# Antibody Fv substitutions against a DUF192 domain-containing protein

Target, a DUF192 domain-containing protein: MFRRSVPDGYALVFPFDGADTQWLHMLFVPFAIDALWLVDGEVRKRKRLAPFVGLGRGRADTVVELPAGAADGVSVGDEVRLVE

Starting antibody Fv: VH: QVQLQESGPGLVKPSETLSLTCTVSGGSMNYLYILWGWIRQPPGKGLEWIGSISSSGLAMYNPSLKSRVTISVDTSKNQFSLKMNSMTAADTAVYYCARIYLYRSPSSGGHHDLYFDYWGQGTLVTVSS VL: QSALTQPPSVSGAPGQRVAISCTGSSASIRGDYPVHWYQQLPRTAPKLLIYGSNKRPSGVPDRFSGSQSGTSASLVITGLQPEDEADYFCQSADVIRGRLVFGTGTKVTVL

Here is the predicted structure of the unmutated complex.
């Protein structure tokens, strides 16, 4: 299991009430991102979303959006924590 | 604090190309959640979004203007620019550059919201023969 | 092209309440997009007044408030003052057409 810290202001973090299927789209977003779908801090999915047309879904109670490349060392099953 | 300043010619002849530069000071352009945009306002009229660009250089344009607009960025100079071809009298307007903040609300179902949090002073561009 | 529709003008006496509506088809997408508001004083650039439907940036007086329900948003000015005489624009995303859109604008006159 791999733990990773993300600086405040480096990512968008979207907490949800309970785990469910969460969709991300890239309309109006003119850059690529790395997206992580988390359940209880554990990575369930990682996907690079292309500018404008990227689309992804996964089960999550938290979704994290990072700059493209920032999640290259992150695997499904890793534990991710946000630090201030 | 971030400040934006437009520069470029105030007078353009019909059919010519408008070229404007926005210089960003008091901050970096290299943030994931910040875009840079151009908006115009004909005298006495409303606001029209022209387009936006990320620090990575990918742009999004108002579909009504897309065929004749190019926006570019040079982060090493803290600048971004607007080029608009085939100018006509209808393009006479005050042109603003602005910073766009990507805002996500949990109530928006994971969509990115975009609003203009800092504006330049604007520059009047007149298209006249 | 459909814009966010606002009344062309509203007026009120000093101390009174005025409300500006903003309506448009862009808010018909599931999970309504927030509406943002800008104040434009004469001969100046627009200034962000309300973001995220109802949040005030630092420095904006609490007599300005925003709300949003369904396909409509409202900007309310209470305790109207002479310096509030300006043009006001709403703004949101038009997801169907893939663009950012401003409302048609409302001139507020203080009597």
């Amino acid at each position: 299991m791999f733990r990773r810290s993300v600086p405040d202001g480096y990512a968008l973090v979207f907490p949800f009430d309970g785990a469910d299927t969460q969709w991300l789209h890239m309309l109006f977003v003119p850059f690529a991102i790395d997206a992580l779908w988390l359940v209880d801090g554990e990575v369930r999915k990682r996907k690079r979303l292309a500018p404008f047309v990227g689309l992804g879904r996964g089960r999550a109670d938290t979704v994290v959006e990072l700059p493209a490349g920032a999640a290259d060392g992150v695997s499904v099953g890793d534990e991710v924590r946000l630090v201030e | 604090q971030v400040q934006l300043q437009e520069s470029g010619p105030g007078l353009v002849k019909p059919s010519e190309t408008l070229s404007l530069t926005c210089t960003v000071s008091g901050g970096s352009m290299n943030y994931l959640y910040i875009l840079w945009g151009w908006i115009r306002q004909p005298p006495g009229k409303g606001l029209e979004w022209i387009g936006s660009i990320s620090s990575s250089g990918l742009a999004m344009y108002n579909p009504s203007l897309k065929s004749r607009v190019t926006i570019s960025v040079d982060t090493s100079k803290n600048q971004f620019s607007l080029k608009m071809n085939s100018m006509t009298a209808a393009d006479t307007a005050v042109y603003y550059c602005a910073r766009i903040y990507l805002y996500r609300s949990p109530s928006s179902g994971g969509h990115h919201d975009l609003y203009f949090d800092y504006w330049g002073q604007g520059t009047l561009v007149t298209v006249s023969s | 092209q459909s814009a966010l529709t606002q009344p062309p003008s509203v007026s009120g006496a000093p101390g009174q309440r005025v409300a500006i509506s903003c309506t448009g088809s862009s808010a018909s997408i599931r999970g309504d997009y927030p509406v943002h508001w800008y104040q434009q004083l004469p001969r100046t650039a627009p200034k962000l007044l309300i973001y995220g439907s109802n949040k005030r940036p630092s420095g904006v007086p609490d007599r300005f408030s925003g709300s949003q329900s369904g396909t409509s948003a409202s900007l309310v000015i209470t305790g109207l003052q002479p310096e509030d005489e300006a043009d006001y624009f709403c703004q949101s995303a038009d997801v169907i057409r893939g663009r950012l859109v401003f409302g048609t604008g409302t001139k507020v006159t203080v009597l």

Heavy- and light-chain residues carry the prefixes H: and L:, target residues carry none, and numbering is sequential along each chain.

The site centred on a hydrophobic target loop running from Leu27 to Phe31. CDR-H1 and CDR-H2 met its Pro30–Phe31 end, CDR-L3 lay against Leu27 and Phe28, and CDR-H3 extended to the strand residues Phe14, His25 and Glu65. All structures and changes in binding described here were computed, and none was checked by experiment. Each trial was compared with the best design so far, called the reference.

## Trial 1

Changing H:Leu32 to Ile in CDR-H1 and H:Leu114 to Ser in CDR-H3 was predicted to be harmless. Isoleucine kept Phe31 and Pro67 but no longer reached Leu66, while the small, polar serine gave up leucine's contact with Phe28. Those two contacts appeared dispensable, and the starting design remained the reference.

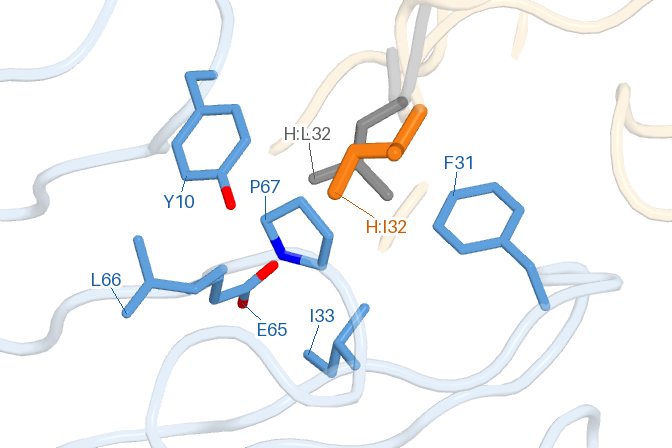
H:Leu32 to Ile near Phe31, Leu66 and Pro67, with the old side chain gray, the new one orange and target residues blue. Here and below, any dashes link polar atoms that lie close in one sampled model; the text counts only contacts that most of the models share.

## Trial 2

H:Leu32 to Thr, made alone, left predicted binding about the same and was not kept. Like isoleucine, threonine held Phe31 and Pro67 without Leu66, suggesting that a short, branched side chain sufficed. Elsewhere, H:Arg104 traded its salt bridge with Glu65 for a hydrogen bond to the Trp23 backbone.

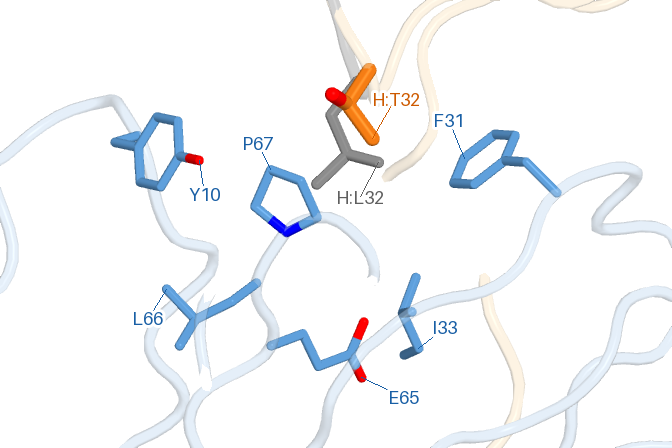
H:Leu32 to Thr beside Phe31, Leu66 and Pro67.

## Trial 3

With H:Leu102 to Val in CDR-H3, the design was predicted to bind more tightly and became the reference. Leucine had rested against Phe31, which the shorter valine only grazed. H:Arg104 and H:His112 gained hydrogen bonds to the backbones of Trp23 and His25, respectively, and the Glu65 salt bridge was lost. Removing bulk may have let the loop settle against that strand.

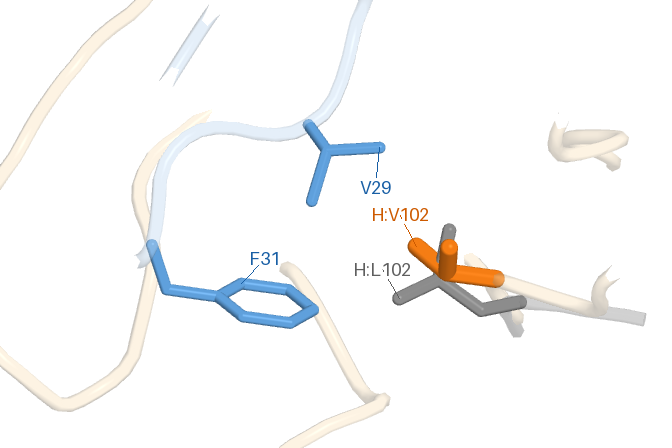
H:Leu102 to Val next to Val29 and Phe31.

## Trial 4

H:Tyr33 to Phe in CDR-H1, together with H:Leu114 to Phe, came out ahead in the prediction, and both were carried forward. Without its hydroxyl, the H:33 ring lost a hydrogen bond to Glu65 but added Ile33 to its contacts with Leu12, Phe31 and Glu65. H:Phe114 met Phe28 as leucine had, while L:Leu100 lost touch with it. A plain aromatic ring plausibly suited either hydrophobic patch, but the two effects could not be separated.

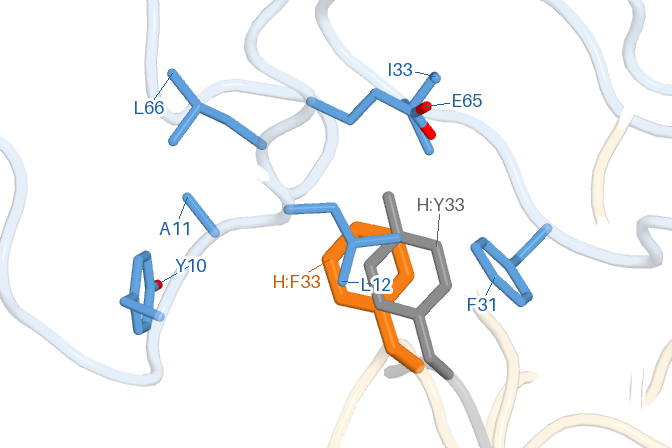
H:Tyr33 to Phe among Leu12, Phe31, Ile33 and Glu65.

## Trial 5

The pair H:Leu32 to Arg and H:Leu58 to Arg, the latter in CDR-H2, was predicted to be very harmful and was discarded. H:Leu32 had covered Phe31 and Pro67, and H:Leu58 had covered Pro30 and Pro51. The variant could not be placed reliably on the target, so its contacts were unknown. Long, charged side chains probably suited these nonpolar surfaces poorly, though either substitution could have been responsible.

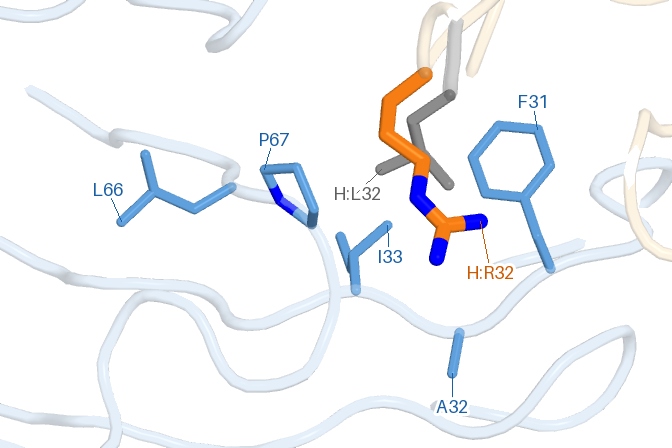
H:Leu32 to Arg with Phe31, Leu66 and Pro67.

## Trial 6

H:Ser54 to Leu in CDR-H2 was predicted to bind far more weakly and was dropped. Leucine still touched Pro30 and Phe31 but could not reproduce serine's hydrogen bond to the Pro30 backbone. H:Leu35 also lost Phe31, and H:Leu58 lost Pro51. The missing hydroxyl and added bulk apparently unsettled this region, and a new backbone hydrogen bond between H:Phe33 and Gly9 did not compensate.

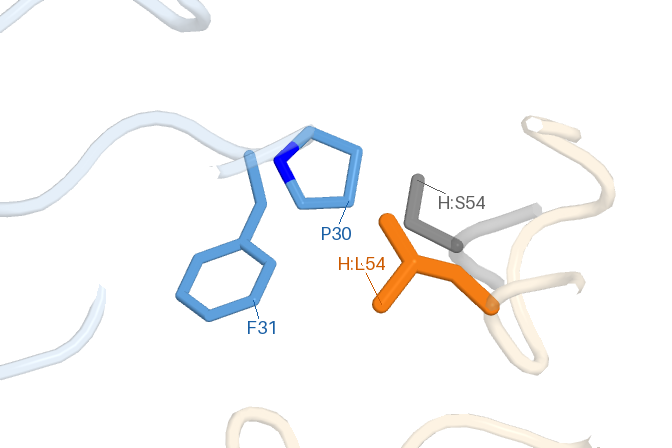
H:Ser54 to Leu against Pro30 and Phe31.

## Trial 7

H:Tyr103 to Phe in CDR-H3 was expected neither to help nor to hurt, so the reference stood. Tyrosine had only brushed Leu12 and Phe14, and phenylalanine brushed Leu12 alone. With so little contact, the hydroxyl seemed to matter little.

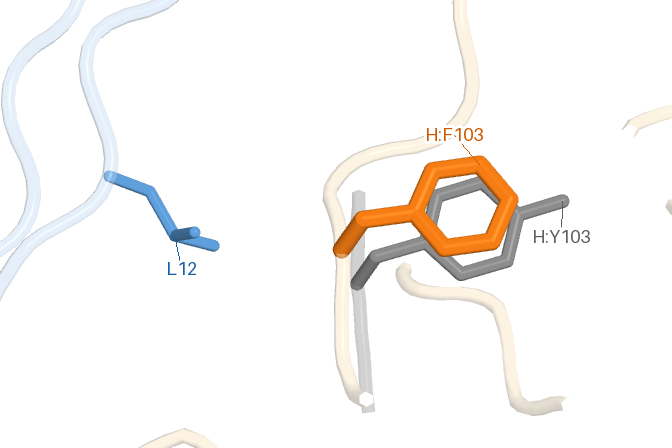
H:Tyr103 to Phe near Leu12.

## Trial 8

H:Leu32 to Thr, repeated on the current reference, came out ahead in the prediction and was adopted. Threonine kept Phe31 and Pro67, and both it and H:Phe33 formed main-chain hydrogen bonds with Gly9. H:Phe33 also gained contact with Leu66. The smaller side chain may have let CDR-H1 approach the Gly9 loop. Since it had been neutral in trial 2, its benefit apparently depended on one or more of the intervening substitutions.

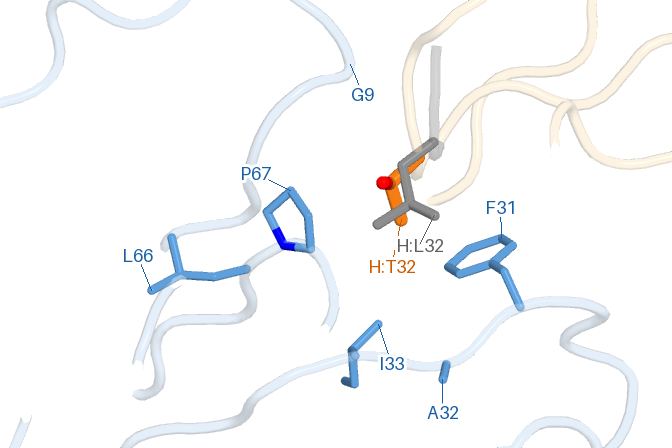
H:Leu32 to Thr with Gly9, Phe31 and Pro67.

## Trial 9

Combining H:Ile34 to Leu in CDR-H1 with H:Pro106 to Gly in CDR-H3 made no clear difference to predicted binding, and neither was retained. Leucine lay against Gly9 as isoleucine had, whereas glycine lost most of proline's contact with Phe14. H:Arg104 exchanged its Trp23 bond for the Glu65 salt bridge, H:Gly109 bonded to Gln22, and H:Gly110 lost its bond to His25. These gains and losses may have cancelled.

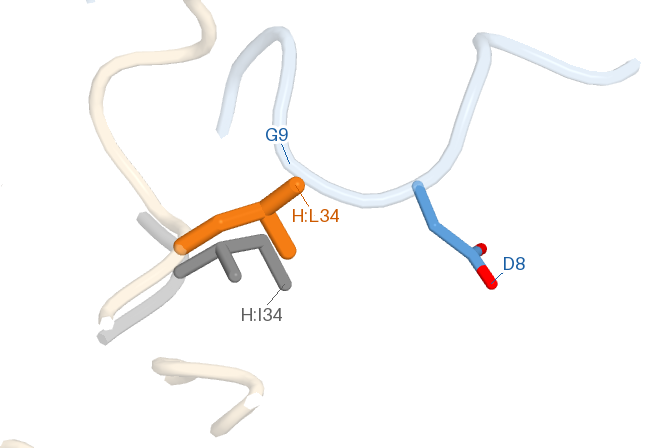
H:Ile34 to Leu beside Asp8 and Gly9.

## Trial 10

H:Phe33 to Tyr with H:Pro106 to Ser fell far behind in the prediction and was rejected. Tyrosine no longer contacted Gly9, Ala11 or Leu66, and both CDR-H1 backbone bonds to Gly9 disappeared. Serine kept only a faint contact with Phe14. Because glycine at H:106 had been tolerated in trial 9, the restored ring hydroxyl was the likelier cause, although it was not tested alone.

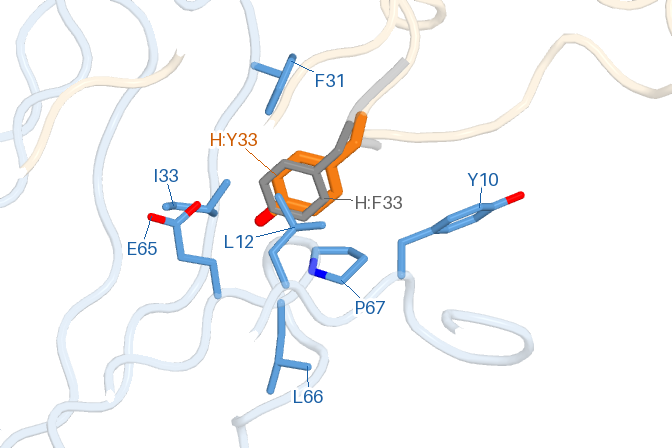
H:Phe33 to Tyr among Leu12, Phe31, Ile33 and Glu65.

## Trial 11

H:Thr32 to Trp, paired with L:Arg99 to Trp in CDR-L3, was expected to hurt greatly and was not carried forward. H:Trp32 bonded to the Tyr10 backbone and spread onto Leu12, Ile33, Glu65 and Leu66, residues that H:Phe33 had covered in the reference. Both backbone bonds to Gly9 were lost. At L:99, either side chain scarcely reached Phe28, so crowding of CDR-H1 by the large indole was the more plausible explanation.

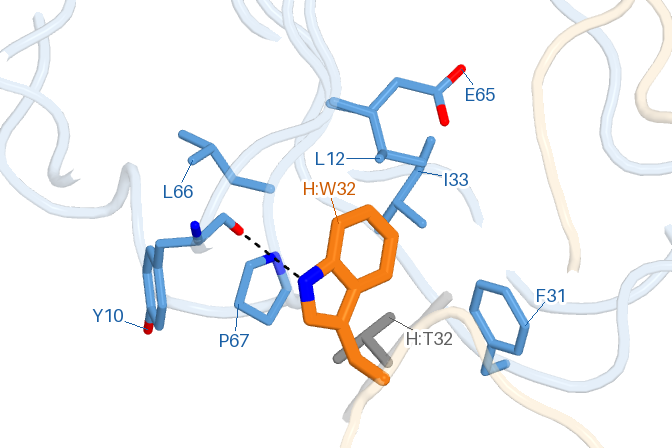
H:Thr32 to Trp with Tyr10, Leu12, Phe31 and Pro67.

## Trial 12

H:Val102 to Phe was predicted to weaken binding sharply, and valine was kept. In this reference, valine sat against Phe31, and the ring added Leu12 and Val29. However, H:Thr32 and H:Phe33 lost their bonds to Gly9, and H:Tyr31 left Tyr10. The extra bulk seemed to win local contact at the cost of displacing CDR-H1.

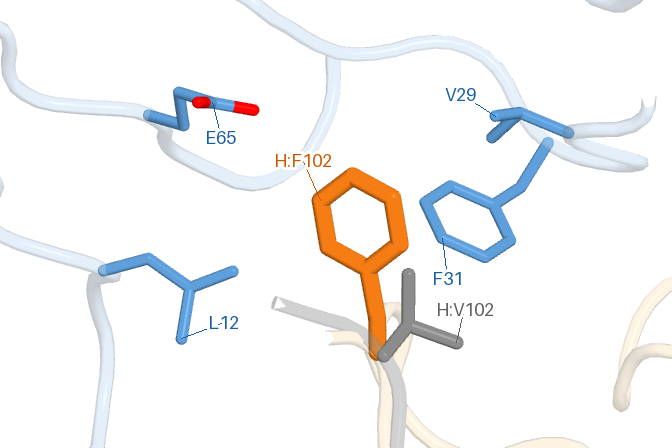
H:Val102 to Phe among Leu12, Val29 and Phe31.

## Trial 13

A design with H:Ala59 to Arg in CDR-H2 and H:Gly110 to Phe in CDR-H3 was predicted to bind more weakly and was set aside. Alanine had made no stable contact, and arginine only skimmed Phe52. H:Phe110 preserved the main-chain bond with His25 and added side-chain contacts with Trp23 and His25, while H:Arg104 lost Phe16. These contacts did not clearly explain the decline or assign it to either substitution.

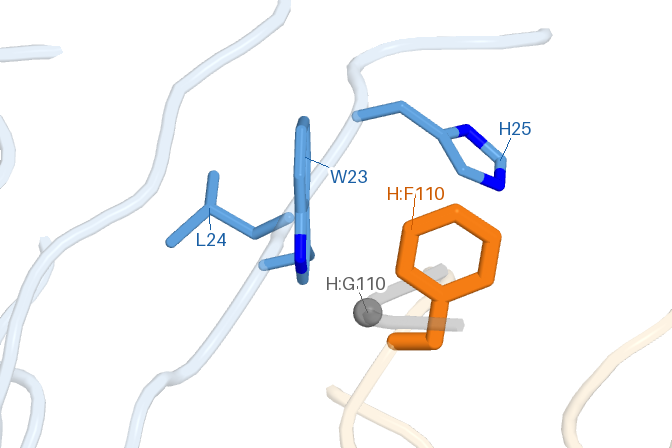
H:Gly110 to Phe beside Trp23, Leu24 and His25.

## Trial 14

H:His111 to Gly in CDR-H3 was predicted to be helpful and gave the new reference. Histidine had leaned against His25, whereas glycine hydrogen-bonded to it through the main chain. H:Arg104 and H:His112 both lost contact with Leu24. The flexibility of glycine may have let the loop turn its backbone toward His25.

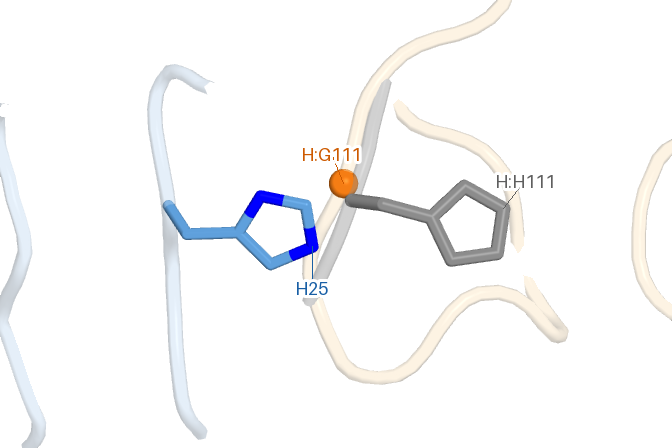
H:His111 to Gly next to His25.

## Trial 15

H:Val102 to Met came out far behind in the prediction, leaving the reference unchanged. Methionine added Val29 to valine's contact with Phe31, and the Glu65 salt bridge returned, but H:Phe33 lost Ile33 and its bond to Gly9. Valine had now outperformed leucine, phenylalanine and methionine, which suggested little room at this position, even for a flexible side chain.

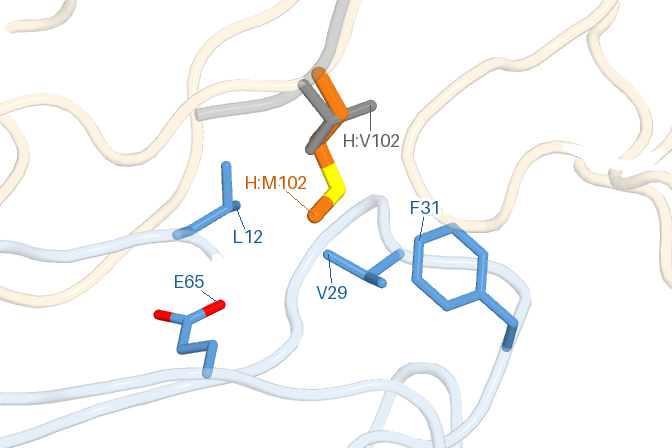
H:Val102 to Met with Leu12, Val29 and Phe31.

## Trial 16

H:Ser108 to Thr in CDR-H3 was predicted to be harmless but brought no gain, so serine stayed. Serine had formed a backbone hydrogen bond to His25, which threonine hardly touched. The bond may have been redundant, since H:Gly110, H:Gly111 and H:His112 also engaged His25 in the reference.

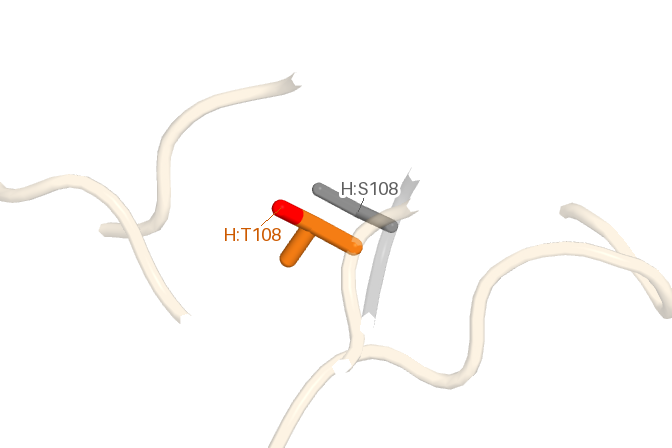
H:Ser108 to Thr, with no target residue close enough to be drawn.

## The final design

The best design overall was the one from trial 14: VH: QVQLQESGPGLVKPSETLSLTCTVSGGSMNYTFILWGWIRQPPGKGLEWIGSISSSGLAMYNPSLKSRVTISVDTSKNQFSLKMNSMTAADTAVYYCARIYVYRSPSSGGGHDFYFDYWGQGTLVTVSS VL: QSALTQPPSVSGAPGQRVAISCTGSSASIRGDYPVHWYQQLPRTAPKLLIYGSNKRPSGVPDRFSGSQSGTSASLVITGLQPEDEADYFCQSADVIRGRLVFGTGTKVTVL

It carried H:Leu32 to Thr, H:Tyr33 to Phe, H:Leu102 to Val, H:His111 to Gly and H:Leu114 to Phe. It was predicted to bind far more tightly than the starting design, and its interface was modelled with confidence.

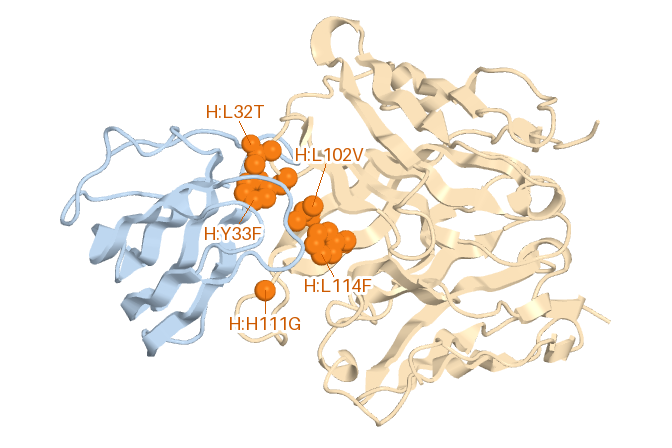
The final complex, with the target pale blue, the binder pale orange and side chains that differ from the start as orange spheres.

## What the target wants from a binder

The predictions favored a CDR-H1 lying close enough to bond with the Gly9 backbone. This went with a small threonine at H:32 and a phenylalanine at H:33, set among Leu12, Phe31, Ile33 and Leu66. A compact valine was preferred at H:102 beside Phe31, and serine at H:54, where it bonded to the Pro30 backbone. Along His25, the favored arrangement was a CDR-H3 making main-chain hydrogen bonds, with glycine at H:111.

Hydrophobic side chains covered the rest of the central loop, although their individual contributions were not isolated. H:Leu35 and H:Leu58 met Pro30, while H:Trp49, H:Met60, H:Phe114, L:Val95 and L:Leu100 surrounded Phe28.

The predictions disfavored larger side chains at H:102 and leucine at H:54. Less certainly, because they came in pairs, they argued against tryptophan at H:32, tyrosine at H:33, and the combinations of arginines at H:32 and H:58 or of H:Arg59 and H:Phe110. The H:Arg104 salt bridge with Glu65 did not track with improvement, and added side-chain contacts did not pay off when they came with the loss of the Gly9 backbone bonds.